# Designing a minibinder against a Chloroflexota bifunctional nuclease family protein

Target sequence: MQIPVVVESVRMNLSNGQRVVILKDNKLDRYLLVWVGQSESAAIALELQNEKAPRPLTCDLLKSVIEELGAKVKSVNITELTDGIFYARLNIANEKGEDLDIDSRPSDAIALAVRTNSPIYVEDDILDREAIKMPAEQDDRLDVYRDFVNSLFERGFDVEEGERRPDA

Starting binder sequence: HKKTPYQIKLEKRLKDLLEFLEEEFDYSMKIFKELSKGKYPEPPPPDSNQKMSDDEFYYAVRAHDLHELIDDVKELLRRLNQ

Folding the sequences together gives this model.
Amino acid sequence: MQIPVVVESVRMNLSNGQRVVILKDNKLDRYLLVWVGQSESAAIALELQNEKAPRPLTCDLLKSVIEELGAKVKSVNITELTDGIFYARLNIANEKGEDLDIDSRPSDAIALAVRTNSPIYVEDDILDREAIKMPAEQDDRLDVYRDFVNSLFERGFDVEEGERRPDA
Amino acid sequence: HKKTPYQIKLEKRLKDLLEFLEEEFDYSMKIFKELSKGKYPEPPPPDSNQKMSDDEFYYAVRAHDLHELIDDVKELLRRLNQ
Repeated sequence: MQIPVVVESVRMNLSNGQRVVILKDNKLDRYLLVWVGQSESAAIALELQNEKAPRPLTCDLLKSVIEELGAKVKSVNITELTDGIFYARLNIANEKGEDLDIDSRPSDAIALAVRTNSPIYVEDDILDREAIKMPAEQDDRLDVYRDFVNSLFERGFDVEEGERRPDA
Repeated sequence: HKKTPYQIKLEKRLKDLLEFLEEEFDYSMKIFKELSKGKYPEPPPPDSNQKMSDDEFYYAVRAHDLHELIDDVKELLRRLNQ
């Protein structure tokens, strides 16, 4: 049975520089971790931040080709974990409405899905075997510092935090 | 490039925050390295599953988030002092 997931975040293991895509099961508050390459992780992270590269990335080109051929991404599915490697499928409707089922790396499938706002699914047996829970009682103080820092990038240094006024 | 009294106070707050974040980063990396015990000398293949204990993952994520905050606070301090 295929379980809907969302991309929670992209993080880096600072000890070796490897990037991790964190997928969240919407129903059970559990997470699947997928190691990804640096270019694929950047493609995912840029879209999550609503940022665009100056030139189209490979995943942007892939989206454009699908659309110019009159096709639509219906979903992406992480279908198998074999010998420690995840396998994914793209479900694409061609211009005639016929379903195509195309092999893909999960990292490419995810990067395409976030750009097309397509649902992402994972087979339930994969989640049951491999998903983890985050430790309970996260330190909320990092979120406070992140919000403070983000507000300064947005507002600049001329407006005091809280009760904001222009040119006060 | 004169600073207002608000900007002077903000600079101190950012410097204090930076020192705190750097101490927390060093601690988180220390704990992660102790928990991992050198398990990651080579990155795993792309599109592979992550094999971390919950505690390893917690400190890896925390170190990453602190690293991002530190870089951003440093950039804010750079902009404030232009």

All structures and effects on binding described here are computed predictions, not measurements.

## The second helix and the N-terminus

Q: After His64Asp, how well does the binder bind?

A: Probably better than the starting design, the prediction says. His64, in the binder's second helix, rests against target Arg11 and hydrogen-bonds to the backbone of target Met12. Aspartate trades that bond for a salt bridge with Arg11, suggesting that a complementary charge is worth more here. Asp64 is carried forward.

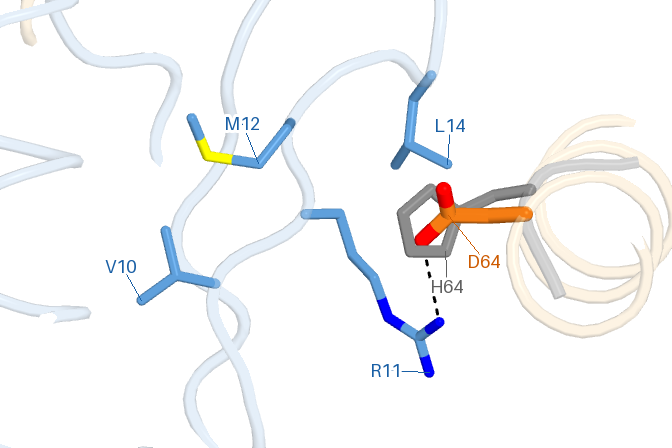
His64Asp, with the old side chain gray, the new one orange, and target Val10, Arg11, Met12 and Leu14 blue. Dashes in these pictures mark polar contacts in a single prediction; the description keeps to bonds found in a majority of the models.

Q: Does Lys2Pro give stronger binding than the best design so far?

A: No, predicted binding is about the same. Neither residue makes lasting target contact from this terminal loop, and Lys2 stays.

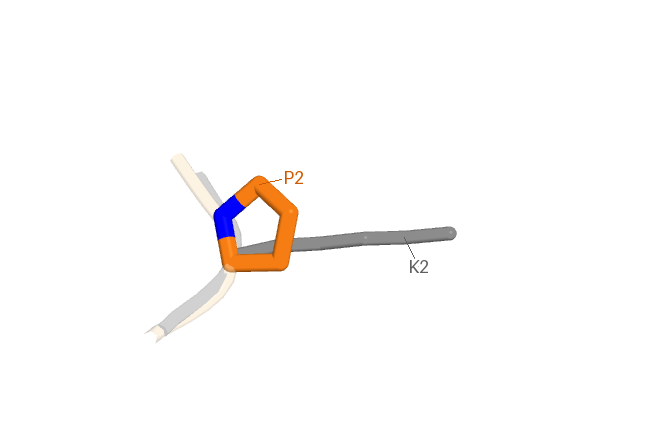
Lys2Pro, with no target residue near enough to draw.

## The connecting loop and its flanking helices

Q: Do Leu17Val, Pro44Gln and Pro46Ala disrupt association with the target?

A: No, modelled association is essentially unaffected. In the first helix, the shorter Val17 keeps target Tyr145 but loses Phe148 and Ala168. In the loop, Gln44 keeps target Trp35 but loses Gln18, while position 46 still only grazes the surface. New contacts elsewhere may compensate. None is kept.

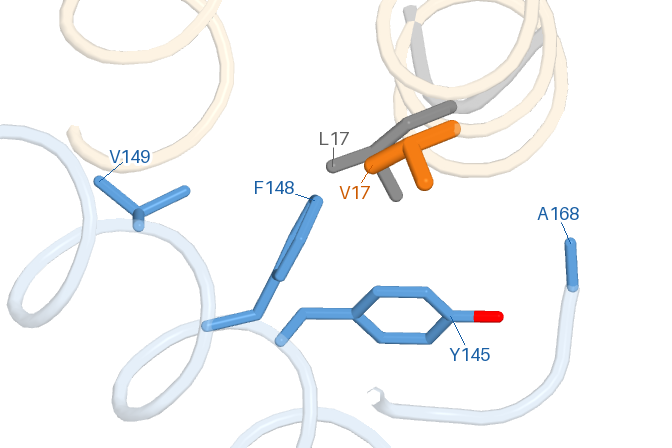
Leu17Val beside target Tyr145, Phe148, Val149 and Ala168.

Q: Do Lys51Arg, Ala60Gly and Leu80Val push affinity up or down?

A: Down, by prediction, so they are dropped. Loop residue Arg51 gains a salt bridge with target Glu130, and Val80 still meets target Phe157. Gly60, however, loses alanine's contact with target Leu14 and may loosen the second helix, though its effect is not isolated.

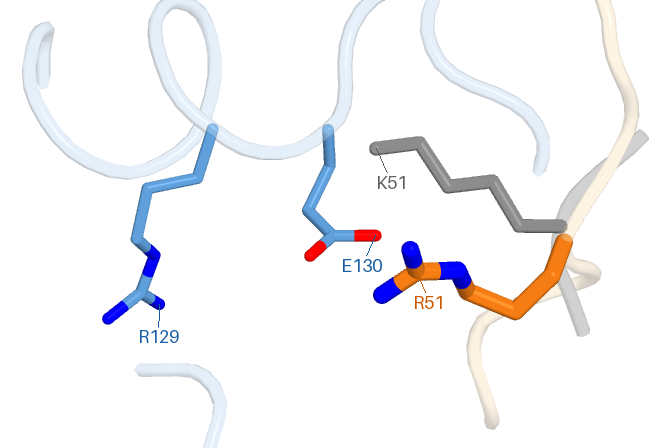
Lys51Arg beside target Arg129 and Glu130.

Q: How well does the binder bind after Asp47Asn, Leu66Ala and Leu76Pro?

A: It is expected to bind less well. Neutral Asn47 preserves the loop's hydrogen bonds but loses the salt bridge to target Arg105. Ala66 scarcely reaches target Leu142, and Pro76, a likely helix breaker, gives up target Val149 and Leu152. Any of these could hurt, and none is kept.

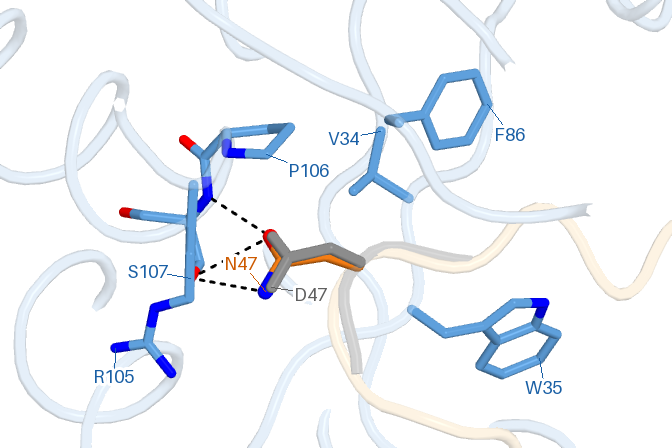
Asp47Asn among target Trp35, Phe86, Arg105, Pro106 and Ser107.

Q: Do Pro44Ala, Pro46Glu and Asp55Tyr strengthen binding over the best design so far?

A: Yes, stronger binding is predicted. Ala44 stays against target Trp35 and adds a backbone hydrogen bond to target Gln18. Where proline made only glancing contact, Glu46 meets target Gly37 and forms a salt bridge with target Arg105, despite the target's nearby Glu40. Tyr55 settles against target Pro135, which aspartate only brushed. All three are carried forward and share the credit.

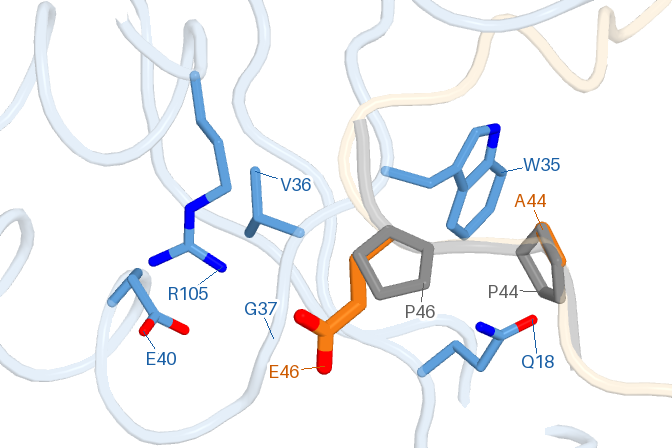
Pro46Glu and Pro44Ala near target Gln18, Trp35, Gly37, Glu40 and Arg105.

Q: Do Phe20Tyr, Tyr40Phe and Pro43Gly disrupt association?

A: Yes, modelled association weakens, and they are discarded. Position 20 still lies against target Tyr145, position 40 shifts from target Asn16 to Gln18 and Trp35, and Gly43 loses proline's faint touch on Gln18. These contacts do not clearly explain the decline, although glycine may make the loop too flexible.

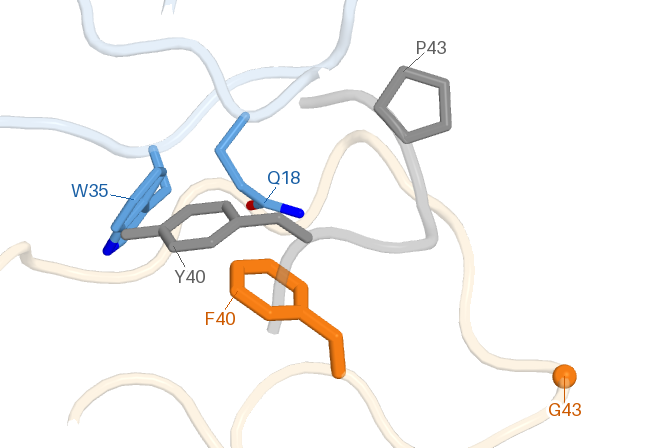
Tyr40Phe and Pro43Gly near target Gln18 and Trp35, with the old binder overlaid on the new pose.

## The faces of the two helices

Q: Would you expect Phe57Tyr to move affinity up or down?

A: Far down, according to the prediction. Phe57, in the second helix, sits among target Ile22, Tyr31, Leu33, Ile132 and Met134. Tyrosine keeps all but Tyr31, yet its added hydroxyl probably suits this hydrophobic pocket poorly, since burying a polar group without a partner is costly. Phe57 stays.

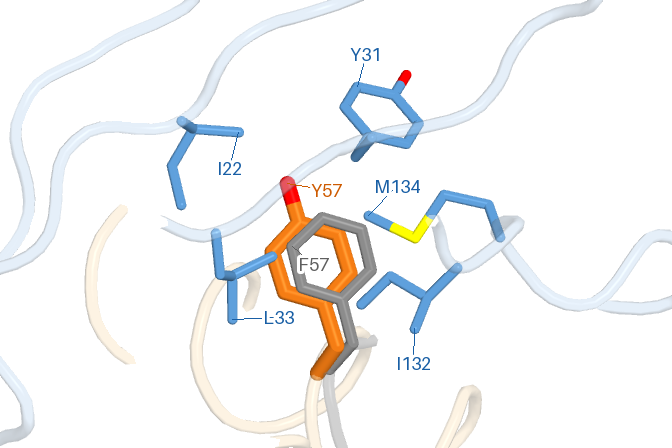
Phe57Tyr among target Ile22, Tyr31, Leu33, Ile132 and Met134.

Q: After Phe20Tyr alone, how well does the binder bind?

A: About as well as before, by prediction, so Phe20 stays. Either ring lies against target Tyr145. This suggests that the earlier decline involving Phe20Tyr owes more to the accompanying loop substitutions.

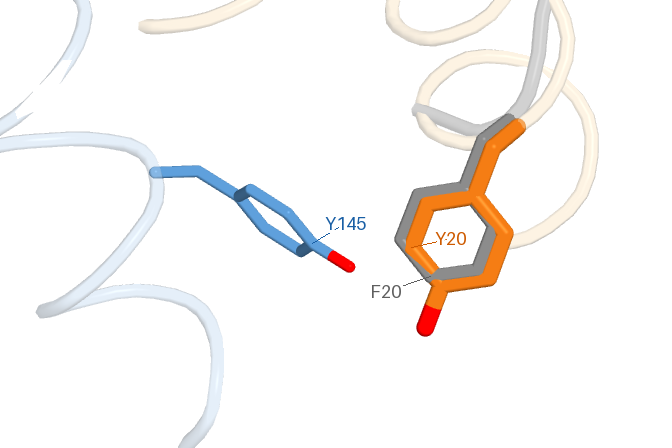
Phe20Tyr beside target Tyr145.

Q: Does Ile8Lys bring about stronger binding?

A: No, computed binding roughly matches the best design so far. Neither side chain steadily engages the target from this first-helix position, and Ile8 remains.

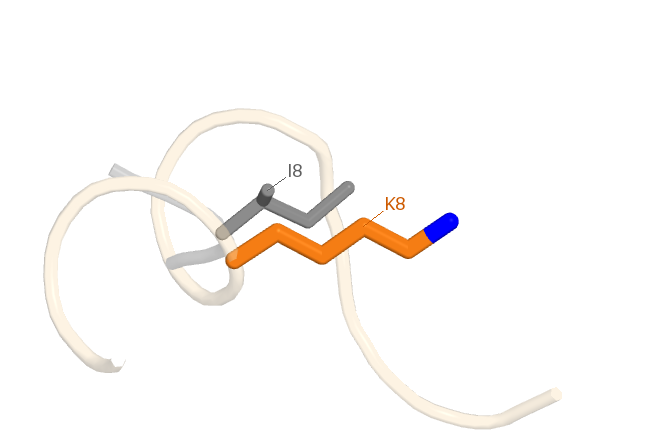
Ile8Lys, with no target residue close enough to show.

Q: Do Phe25Trp, Pro43Ser and Phe57Ile disrupt association?

A: Yes, association is predicted to suffer. Trp25 loses phenylalanine's contact with target Leu14, while Ser43 remains peripheral. Ile57 retains only target Leu33 and Met134, so it probably underfills the pocket. Either loss could matter, and none of the three is kept.

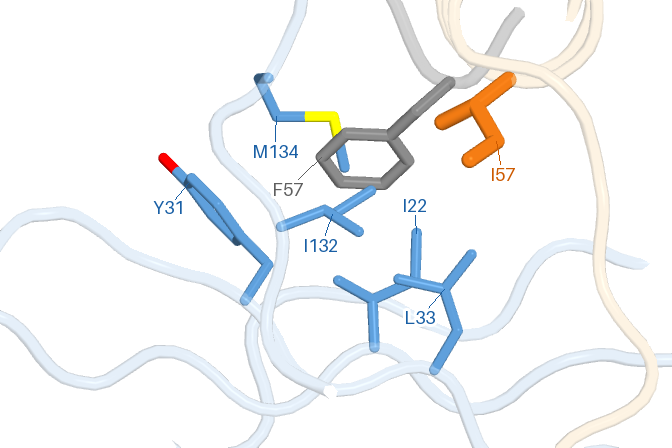
Phe57Ile with target Ile22, Tyr31, Leu33, Ile132 and Met134.

Q: Which way do Asp54Leu, Phe57Met and Asp72Glu push affinity?

A: Predicted affinity falls steeply, so they are dropped. Leu54 adds target Met134 to its Pro135 contact. Glu72 preserves the salt bridge to target Arg146 but loses Val149. Met57 loses target Tyr31, as tyrosine and isoleucine do. A flexible chain may replace the flat ring poorly, but this trial cannot assign the blame.

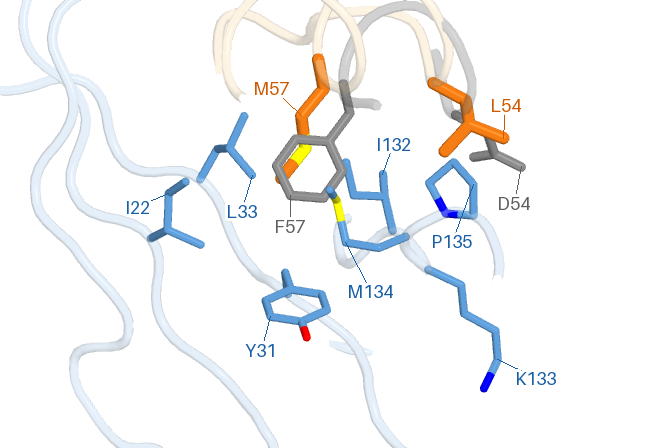
Phe57Met and Asp54Leu near target Ile22, Tyr31, Leu33, Met134 and Pro135.

Q: After Leu10Phe, Phe57Met and Asp65Leu, how well does the binder bind?

A: Far less well, by prediction, and none is kept. The binder cannot be placed reliably, so its new contacts are unknown. Beforehand, Leu10 touches target Leu152 and Phe157, Phe57 fills its pocket, and Asp65 forms a salt bridge with target Arg11. Disturbing all three sites may be too much.

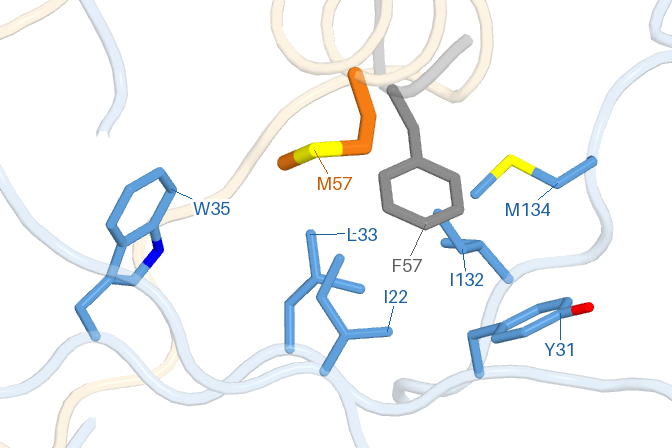
Phe57Met with target Ile22, Tyr31, Leu33, Trp35, Ile132 and Met134.

## Along the target's strands

Q: Does Ala44Gly give stronger binding than the best design so far?

A: No, predicted binding is about level. Glycine loses contact with target Trp35 but keeps the backbone hydrogen bond to target Gln18, suggesting that alanine's methyl group adds little. Ala44 stays.

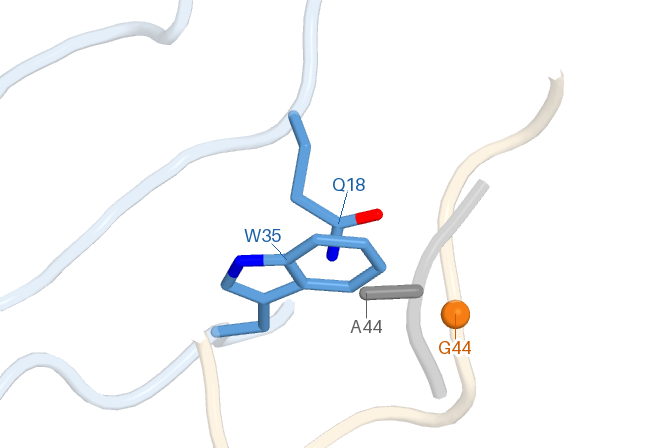
Ala44Gly beside target Gln18 and Trp35.

Q: Do Tyr40Lys, Met52Phe and Asp64Gly disrupt association?

A: Yes, modelled association is severely disrupted. Lys40 loses contact with target Asn16, and Phe52 keeps target Trp35 but loses Leu33. Gly64 removes the salt bridge to target Arg11, which the first trial suggests is valuable, though all three may contribute. They are discarded.

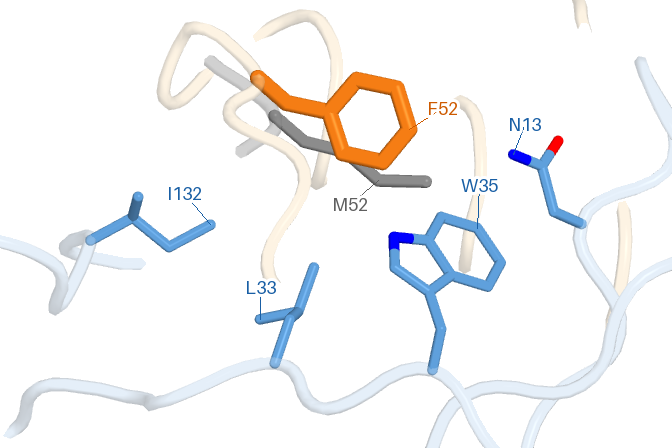
Met52Phe among target Asn13, Leu33, Trp35 and Ile132.

Q: Do Lys9Arg, Tyr40Phe and Ala60Met send affinity up or down?

A: Up, by prediction. Neither Lys9 nor Ala60 has a steady partner in the best design so far. Arg9 now forms a salt bridge with target Glu160, and the longer Met60 reaches target Met12, Asn13 and Val20. Phe40 only skims target Asn16, where tyrosine rested. The new contacts plausibly explain the gain, but no substitution is isolated. All three are kept.

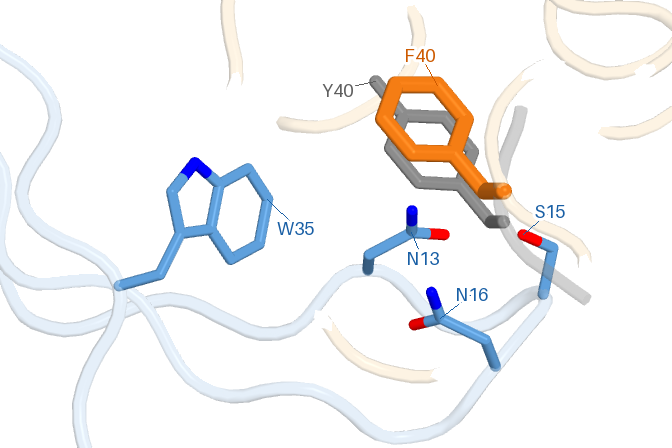
Tyr40Phe near target Asn13, Ser15, Asn16 and Trp35.

## The whole interface

The best design overall carries Lys9Arg, Tyr40Phe, Pro44Ala, Pro46Glu, Asp55Tyr, Ala60Met and His64Asp, and is predicted to bind far better than the starting design.

Final sequence: HKKTPYQIRLEKRLKDLLEFLEEEFDYSMKIFKELSKGKFPEPAPEDSNQKMSDYEFYYMVRADDLHELIDDVKELLRRLNQ

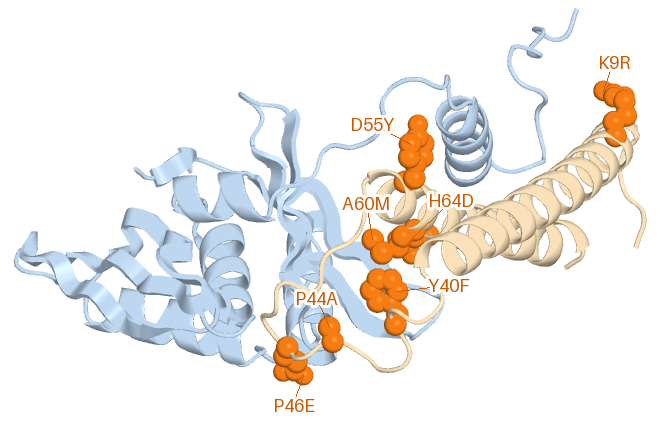
The final complex, with the target pale blue, the binder pale orange and side chains that differ from the start as orange spheres.

The predictions favor phenylalanine at binder position 57, in the pocket around target Tyr31 and Leu33. Binder leucines 10, 14, 17, 69 and 76 cover the target's hydrophobic stretch from Tyr145 to Phe157, while binder residues 47 to 50 hydrogen-bond along target Trp35, Gly84 and Phe86.

They also favor acidic binder residues facing target arginines: 64 and 65 at Arg11, 46 and 47 at Arg105, and 72 at Arg146. Of these, only Asp64 is tested alone. Binder Arg9, Ala44, Tyr55 and Met60 add contacts as members of favored combinations, whereas positions 2, 8 and 20 tolerate the substitutions tried.

The predictions argue against replacing Phe57, even with tyrosine. Less directly, they discourage removing the acidic partners of target arginines, or putting glycine or proline into the second helix.